Designing a minibinder for an Acuticoccus phosphatase-like protein

The target is a protein phosphatase 2C-like protein from Acuticoccus, possibly a single domain of it. Its binding site spans several strands and the neighbouring loops.

Target sequence: MASLVARAVRRRHPVLIEVRASVSAPGSPRRANEDGCGSAGLYAWVIDGATGLGDEALLDAPSDAAWLTAVLHEALMAGAEAETRPLELLRSAANVATERFNAERRRAPRERYEVPTAAVMLARFGDVIEIVELGDCGLWIETDGVMHRVGGSDQQRQWENESARRLMGGGQGRTPEVTAYLRTVRNTANTPEGYPVFAPDHGSVRRARQHVYGARQGRALLITDGFEAAIDDYGLYDGAGLMAAVEGDVDGTLATIRAVEADDPDCTRYPRFKRSDDATALMLRFAAD

Starting binder, 63 residues: VSEETLERAKENFKAVARILMRLDGDEVDDSLIDTDLTPVAKNGKGIYVFEGRYKQYTVPVVA

The predicted pose of the binder on its target:
Amino acid sequence: MASLVARAVRRRHPVLIEVRASVSAPGSPRRANEDGCGSAGLYAWVIDGATGLGDEALLDAPSDAAWLTAVLHEALMAGAEAETRPLELLRSAANVATERFNAERRRAPRERYEVPTAAVMLARFGDVIEIVELGDCGLWIETDGVMHRVGGSDQQRQWENESARRLMGGGQGRTPEVTAYLRTVRNTANTPEGYPVFAPDHGSVRRARQHVYGARQGRALLITDGFEAAIDDYGLYDGAGLMAAVEGDVDGTLATIRAVEADDPDCTRYPRFKRSDDATALMLRFAAD
Amino acid sequence: VSEETLERAKENFKAVARILMRLDGDEVDDSLIDTDLTPVAKNGKGIYVFEGRYKQYTVPVVA
């Protein structure tokens, strides 16, 4: 039997993750799902690939955004080791994505809006919860009787909703004027005047936001904006309500969101650029064994 | 906010900061921990959330 000192060291139990529910679904059966989610070891993540604005795809995949989501997901699965810090993992993923993008693209992008981008929320559940994020994915953490919100009320999301309202509803079939406007915004991605987002560019992770929570047990809900809309736009849930609904019946919760969107097909009640977005949720519990 | 509640928040924040020091590969040194916390929320049960900063990290703590 190990000594009292060795036993004390071995009694320091690591945090473990239990995935309770997950879903990732395209906004339309006719379009590729550009979202992703996963977990490995102490890590969990959601990914929201930004729909391309170019006239042609650069990559051999269902879409350039789906390509990037898959590459990022694979890199996170492969690199999610217990001692690796989340920011370093995400940097490694950006390096892999950059190498593969340069090797696999049919041609160089002519403008920044042709470069695929993704939002990502990446959390490591260790002695503290370390979180890195780029873009507008959301994370809700319930611990010690308190709900914490990470991301989701992003100024970019609010700006996008206002832009949709000004352009008289997004709906299906974006006009050339909407597309040109969105290209102008996407051209600012990862510039000092623009917004940080995950990209196949070594520097894209430099401006990732970091959060830390001192908790070793609780529940967490990771979502893309297709699910977070149920809180922020549709008013169907608060954070605790969405967490409970997803844990209880994730498919039914998604169906409720889709019903609201189907009842607003012109995007006039809820200004948005498309009827339904890709929607992803990953619900987990974490605790020391 | 009572003095006791604030002291609990400071101790909770210091515990997280010490973990971050170790994760960053630094020597743990309490004198480098700035405990000037900002109250940021109070829930319906009277539980406070404070926010401290350590390096680039923003750290919410509950008391």
């Amino acid at each position: 039997m190990a000594s009292l000192v060795a036993r004390a060291v071995r009694r320091r139990h690591p945090v473990l993750i239990e995935v309770r529910a997950s879903v990732s679904a395209p906004g339309s059966p006719r379009r590729a799902n550009e979202d992703g989610c996963g977990s490995a070891g102490l890590y969990a993540w959601v990914i929201d690939g930004a729909t391309g604005l170019g006239d042609e795809a650069l990559l051999d995949a269902p879409s350039d955004a789906a390509w990037l989501t898959a590459v990022l997901h694979e890199a996170l699965m492969a690199g999610a080791e217990a001692e690796t810090r989340p920011l370093e993992l995400l940097r490694s993923a950006a390096n892999v994505a950059t190498e593969r993008f340069n090797a696999e693209r049919r041609r160089a992008p002519r403008e920044r809006y042709e470069v695929p981008t993704a939002a990502v929320m990446l959390a490591r559940f260790g002695d503290v919860i370390e979180i890195v994020e780029l873009g507008d994915c959301g994370l809700w953490i319930e611990t010690d009787g308190v709900m914490h919100r990470v991301g989701g009320s992003d100024q970019q999301r609010q700006w996008e909703n206002e832009s949709a309202r000004r352009l008289m509803g997004g709906g299906q079939g974006r006009t050339p004027e909407v597309t040109a406007y969105l290209r102008t915004v996407r051209n600012t991605a990862n510039t000092p005047e623009g917004y940080p987002v995950f990209a196949p560019d070594h520097g894209s992770v430099r401006r990732a936001r970091q959060h830390v929570y001192g908790a070793r047990q609780g529940r967490a809900l990771l979502i893309t904006d297709g699910f977070e809309a149920a809180i922020d736009d549709y008013g169907l849930y608060d954070g605790a309500g969405l967490m409970a609904a997803v844990e209880g019946d994730v498919d039914g919760t998604l169906a409720t969101i889709r019903a609201v969107e189907a009842d607003d097909p012109d995007c006039t009640r809820y200004p948005r650029f498309k009827r339904s977005d890709d929607a992803t949720a990953l619900m987990l519990r974490f605790a020391a064994d | 906010v009572s003095e006791e509640t604030l002291e609990r928040a400071k101790e909770n924040f210091k515990a997280v900061a010490r973990i971050l020091m170790r994760l960053d590969g630094d020597e743990v040194d309490d004198s480098l921990i700035d405990t000037d916390l900002t109250p940021v929320a109070k829930n319906g049960k009277g539980i406070y959330v404070f926010e401290g900063r350590y390096k680039q990290y923003t750290v919410p703590v509950v008391a």

All structures and changes in binding here are computed predictions, unconfirmed by measurement.

On the binder's first helix, I19 rests against target D127 and V128, L20 against V212, and L23 and D24 meet R85. On its strands, I47, V49 and V62 cover target V146, Y57 meets R85, Q210 and V212, and P60 lies on Y213. Every swap is in the binder, and residues numbered above 63 are the target's. Each design is built from and compared with the best so far, called the baseline.

Problem: Are L20E and V62M together predicted to make association with the target less stable?

Solution: Yes, far less stable. Binder L20 and V62 originally lie against target V212 and V146, respectively. The variant cannot be placed reliably, so its contacts are unknown, and this design alone cannot separate the two swaps.

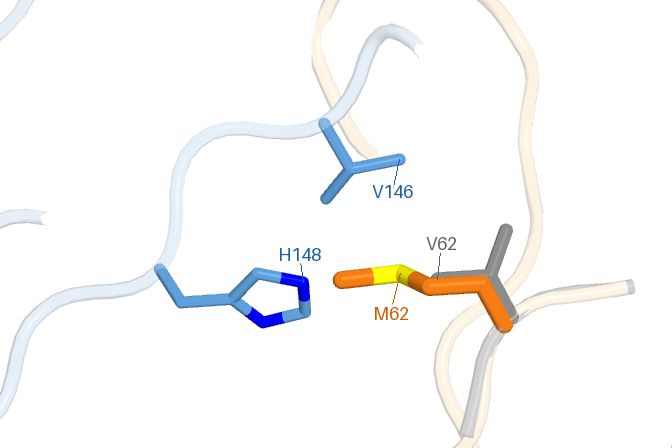
V62M is overlaid on the earlier pose near target V146 and H148, with the old side chain gray, the new one orange and target residues blue. The close-ups each come from a single predicted structure, whose polar contacts are dashed; the text goes by what most predictions agree on, which may be fewer bonds.

Problem: Answer with up, down or flat: how does L20E alone affect predicted binding?

Solution: Down, sharply, again with no dependable pose. Replacing this helix leucine is enough without V62M, probably because a charged carboxylate is a poor partner for the nonpolar target V212.

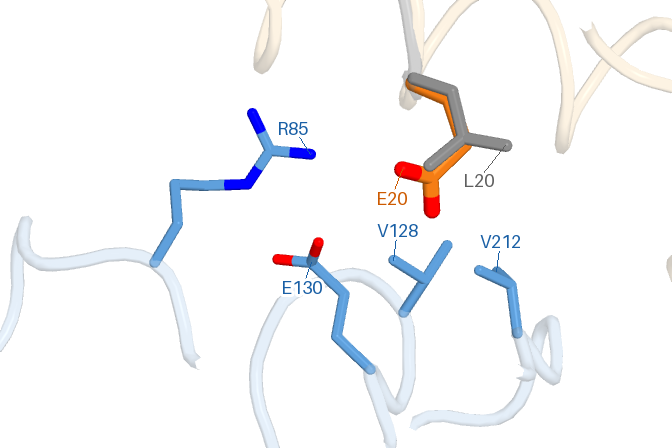
L20E is overlaid on the earlier pose beside target R85, V128, E130 and V212.

Problem: Up, down or flat: predicted binding after Q56N and V59I?

Solution: Up. On the binder's third strand, V59 only grazes target V212, while the larger isoleucine packs against it. Loop position 56 hardly reaches target Q210 either way, and binder Y57 loses its hydrogen bond to R85. The added packing may help, but neither swap is isolated. Both enter the baseline.

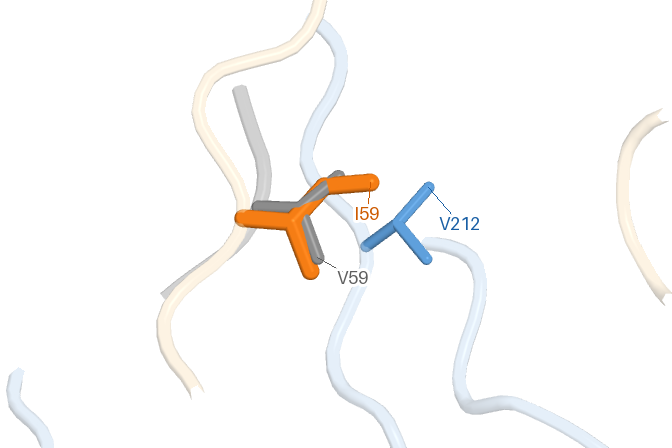
V59I is shown beside target V212.

Problem: Is the design with L20K and Y57F predicted to improve on the baseline?

Solution: No, it is a large step backward. Binder K20 still contacts target V212 and gains a salt bridge to E130, but its positive charge sits near R85. Binder F57 keeps the tyrosine's packing while losing its hydrogen bond to Q210. Repulsion or the lost bond could contribute, as could contact shifts elsewhere.

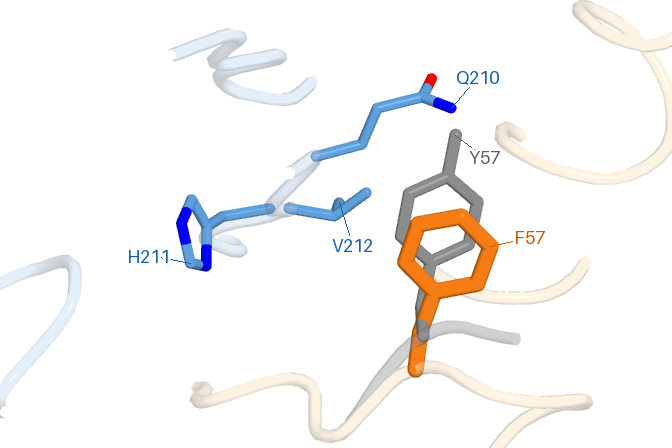
Y57F is shown with target Q210, H211 and V212.

Problem: Is Y57V expected to bind worse than the baseline?

Solution: No, they are comparable. Valine gives up the hydrogen bond to target Q210 but still packs on Q210 and V212, and adds H211. Binder T58 gains backbone hydrogen bonds to that strand, while some contacts elsewhere disappear. The aromatic ring seems dispensable when packing survives. The baseline keeps Y57.

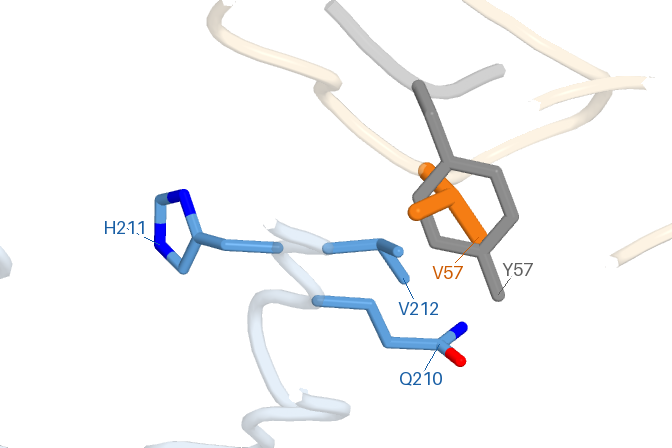
Y57V is shown with target Q210, H211 and V212.

Problem: Choose a label for the predicted effect of N43Y with I59H: beneficial, detrimental or neutral.

Solution: Detrimental. On the binder's first strand, Y43 trades a hydrogen bond to the target backbone at G145 for one at M147, and leans on V146. H59 keeps contact with target V212 and bonds to its backbone. However, binder I47 and V49 leave V146, and I19 leaves D127. The new bonds may not repay that lost packing.

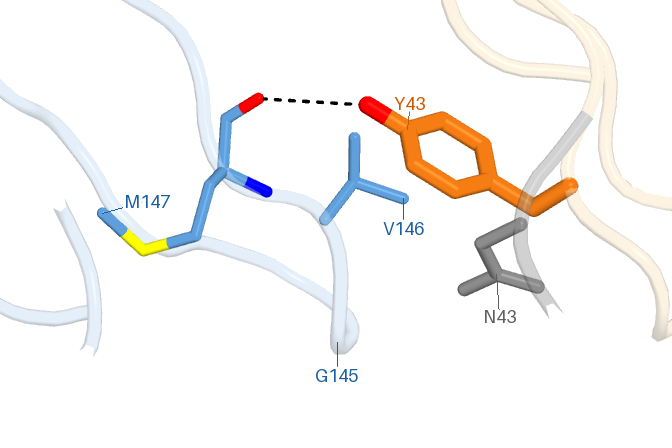
N43Y is shown with target G145, V146 and M147.

Problem: Do N56Q and V62T make the modelled association less stable?

Solution: No, it becomes more stable. The restored Q56 only brushes target Q210, as N56 does. On the third strand, V62 touches target D144 and V146, whereas T62 keeps just V146, and binder I47 gains contact with G145. These contacts do not clearly explain the gain. Both swaps carry forward.

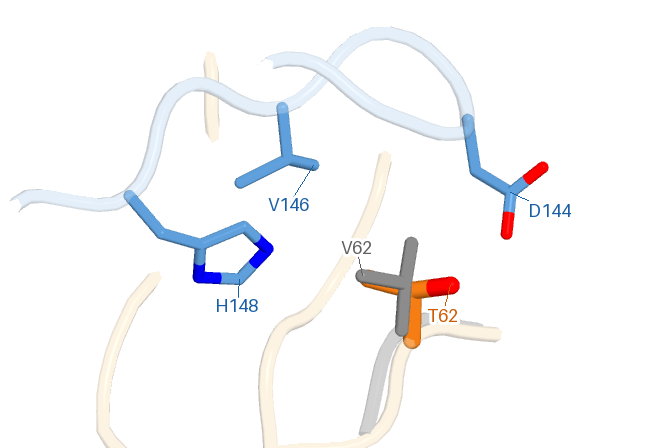
V62T is shown with target D144, V146 and H148.

Problem: Does D24Y send predicted binding up or down, or leave it flat?

Solution: Down, by a wide margin. Helix residue D24 forms a salt bridge with target R85, while the uncharged tyrosine only skims R85 and Q210. Binder I47 and T62 also lose their packing on V146. Removal of the charge pair is the likely cause.

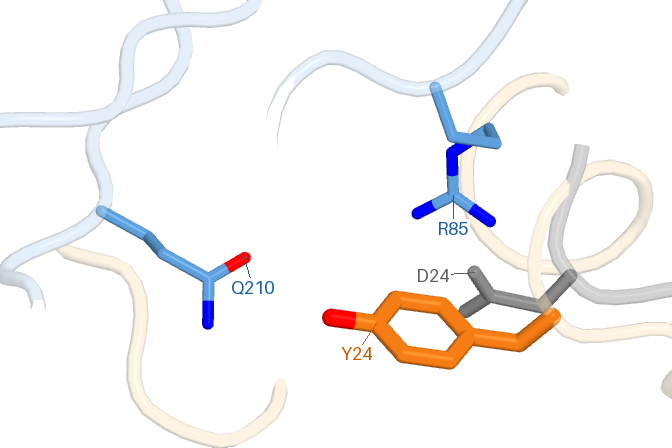
D24Y is shown with target R85 and Q210.

Problem: Up, down or flat: computed binding after D24T?

Solution: Far down. Threonine also loses the salt bridge and scarcely meets target R85. Since a small neutral residue suffers as a bulky one does, the missing charge probably matters more than crowding.

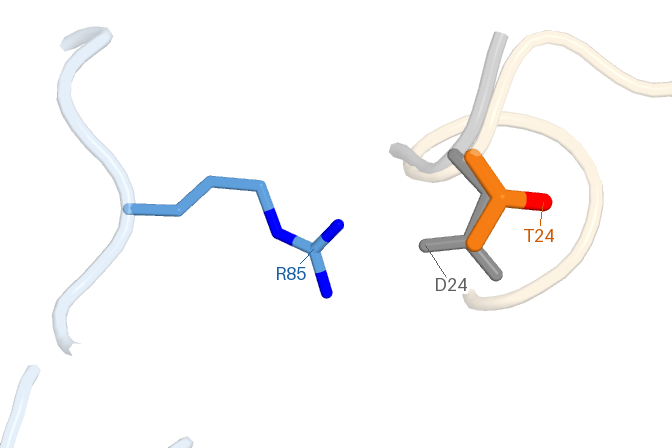
D24T is shown beside target R85.

Problem: Would you expect L23D to improve on the baseline?

Solution: No, it is a predicted step backward. Aspartate keeps this helix position's backbone hydrogen bond to target R85 but loses leucine's packing against it, and a new salt bridge from binder R22 to target D127 does not compensate. Arginine also offers a hydrocarbon stem and a flat face, which may explain why leucine suits this spot.

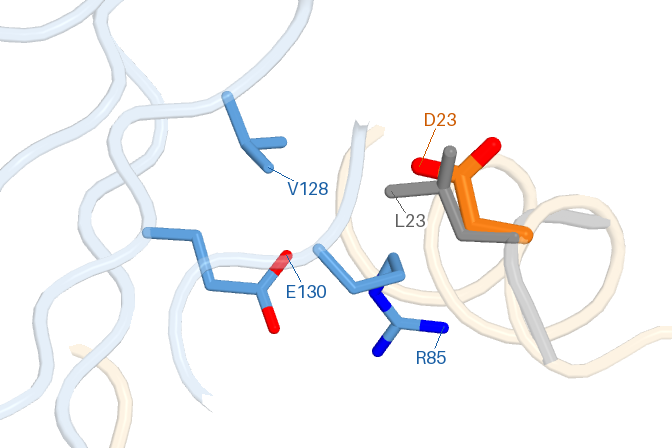
L23D is shown with target R85, V128 and E130.

Problem: Is the design with I19P and L23K predicted to bind worse than the baseline?

Solution: Yes, much worse. In the baseline, I19 covers target D127 and V128 and L23 lies against R85, but the variant has no trustworthy pose. Proline may disrupt the helix and lysine may repel R85, though their effects cannot be separated.

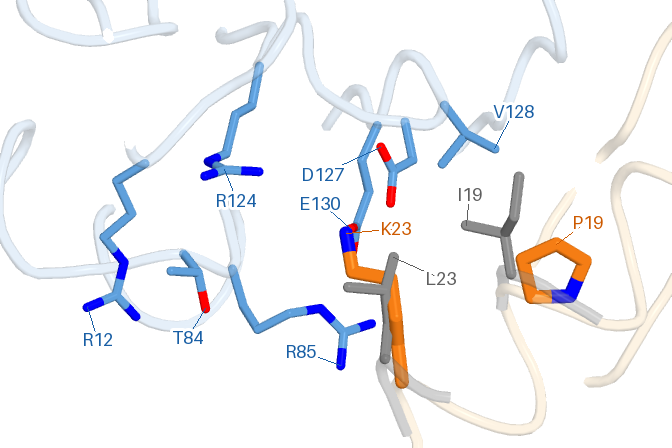
L23K and I19P are shown with target residues including R85, D127, V128 and E130.

Problem: Which label fits the prediction for D24E: beneficial, detrimental or neutral?

Solution: Detrimental. Glutamate keeps the negative charge, yet the salt bridge to target R85 gives way to a glancing contact. The penalty is smaller than with tyrosine or threonine, suggesting that charge helps and that aspartate's shorter reach positions it better.

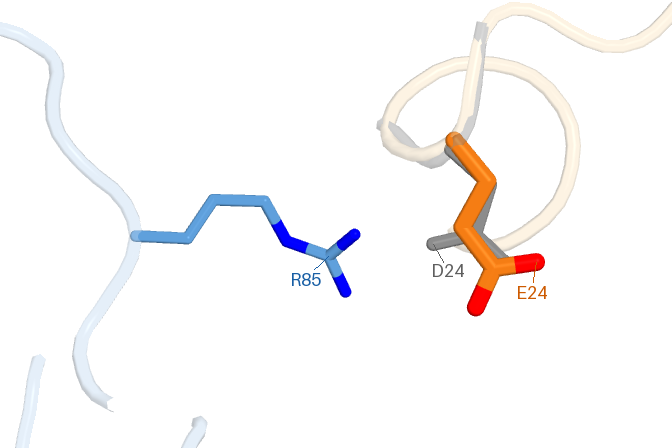
D24E is shown beside target R85.

Problem: Do L23F and Y57Q make the computed association less stable?

Solution: Yes, much less stable. Binder F23 retains leucine's contacts with target R85 and adds packing on E130. Q57, however, hardly reaches target Q210, H211 and V212, where the tyrosine sits closely. That loss is a plausible cause, although the bulkier F23 may contribute.

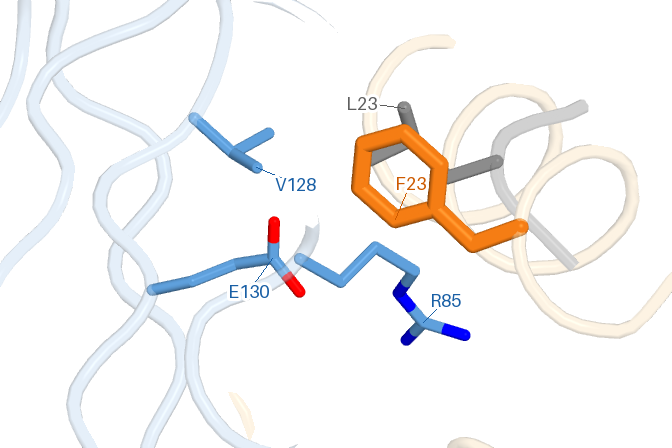
L23F is shown with target R85, V128 and E130.

Problem: Answer with up, down or flat: what does Y57S do to predicted binding?

Solution: Down, steeply. Tyrosine lies across target Q210, H211 and V212, while serine makes no lasting contact. Given that valine is tolerated in an earlier baseline, this position appears to need enough nonpolar bulk to reach the target strand.

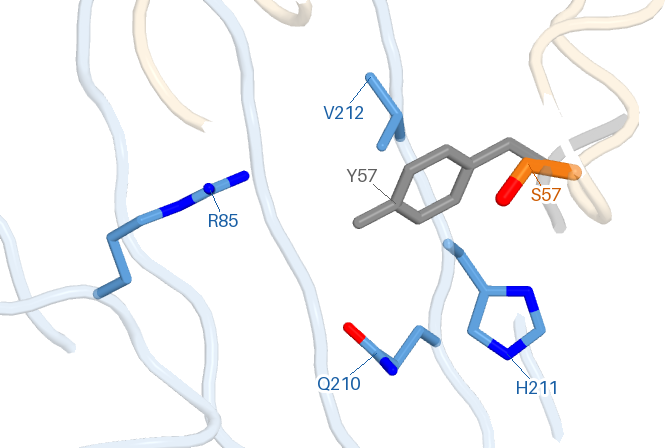
Y57S is shown with target R85, Q210, H211 and V212.

Problem: Up, down or flat: modelled binding after P60Y?

Solution: Up. On the third strand, proline touches target H148 and Y213. Tyrosine keeps both, adds packing on V150 and H211, and hydrogen bonds to H211 and the backbone of G151. Its own backbone also pairs with target V212 and G214. Proline lacks an amide hydrogen, so the swap probably improves strand pairing as well as surface coverage. Binder V40 and A41 gain contact with H148, though some packing is lost elsewhere, including that of I59 on V212. P60Y joins the baseline.

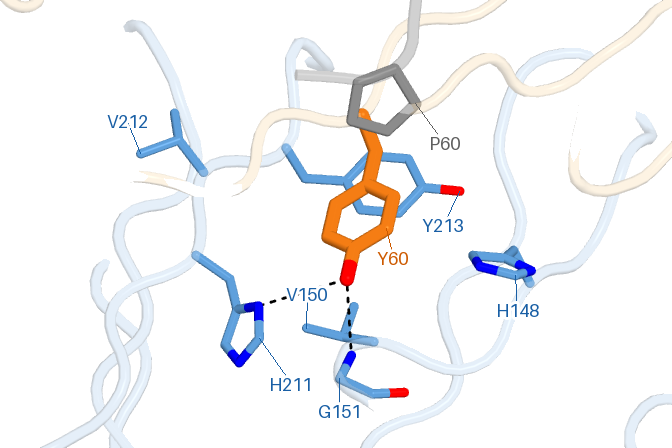
P60Y is shown with target H148, V150, G151, H211, V212 and Y213.

Problem: Is I59V predicted to be an improvement on the baseline?

Solution: No, it is roughly equal. In this baseline, isoleucine only grazes target V212, and valine does the same, so the extra carbon seems to add little here. I59 stays.

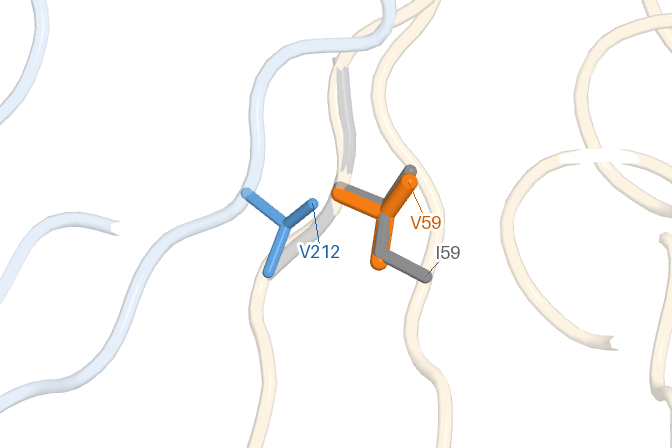
I59V is shown beside target V212.

Problem: Is T62R expected to bind worse than the baseline?

Solution: No, they are comparable. Threonine touches and hydrogen bonds to target D144. Arginine forms a salt bridge with it, packs along T143, D144 and V146, and bonds to the backbone of G214. The cost of ordering and desolvating a long, charged side chain may cancel these additions. T62 stays.

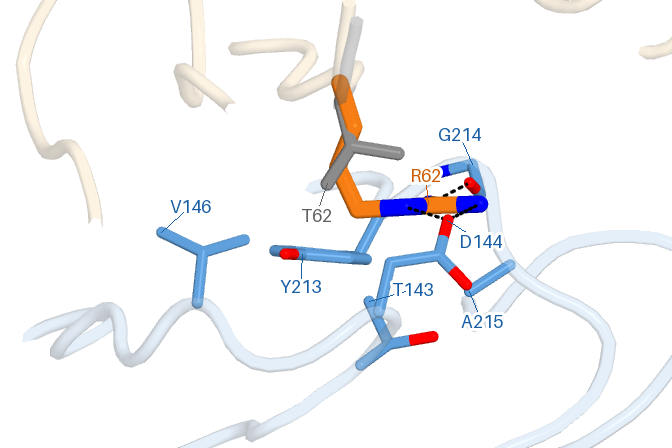
T62R is shown with target residues including T143, D144, V146 and G214.

The best design overall carries V59I, P60Y and V62T, with position 56 back to glutamine. It is predicted to be far better than the start.

Final sequence: VSEETLERAKENFKAVARILMRLDGDEVDDSLIDTDLTPVAKNGKGIYVFEGRYKQYTIYVTA

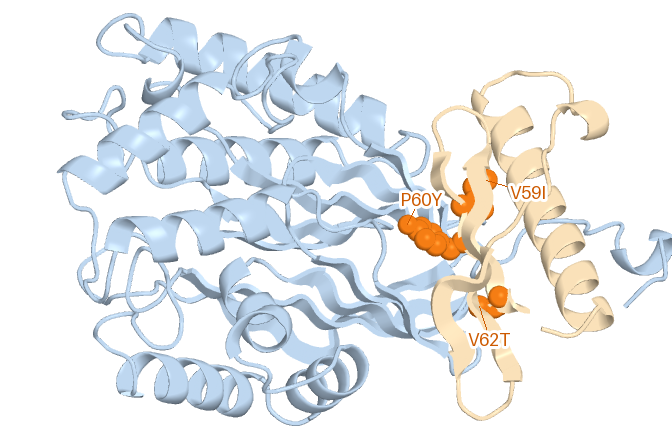
The final complex shows the target in pale blue and the binder in pale orange, with side chains that differ from the start as orange spheres.

On the binder's first helix, the predictions favor nonpolar side chains at 16, 19 and 20 against target V128 and V212, leucine at 23 against R85, and aspartate at 24 for the salt bridge to R85. They disfavor charge at 20 or 23 and every tested replacement for D24, even glutamate. Proline at 19 is suspect, though never tested alone.

On the third strand, they favor nonpolar bulk at 57, where tyrosine or valine serves and serine does not, and tyrosine over proline at 60, with backbone pairing along target Q210 to G214. Position 59 accepts isoleucine or valine, and 62 accepts threonine or arginine beside target D144. The packing of binder I47 and V49 on target V146 also looks worth preserving. Extra hydrogen bonds and salt bridges do not reliably improve predicted binding, especially when existing packing is lost.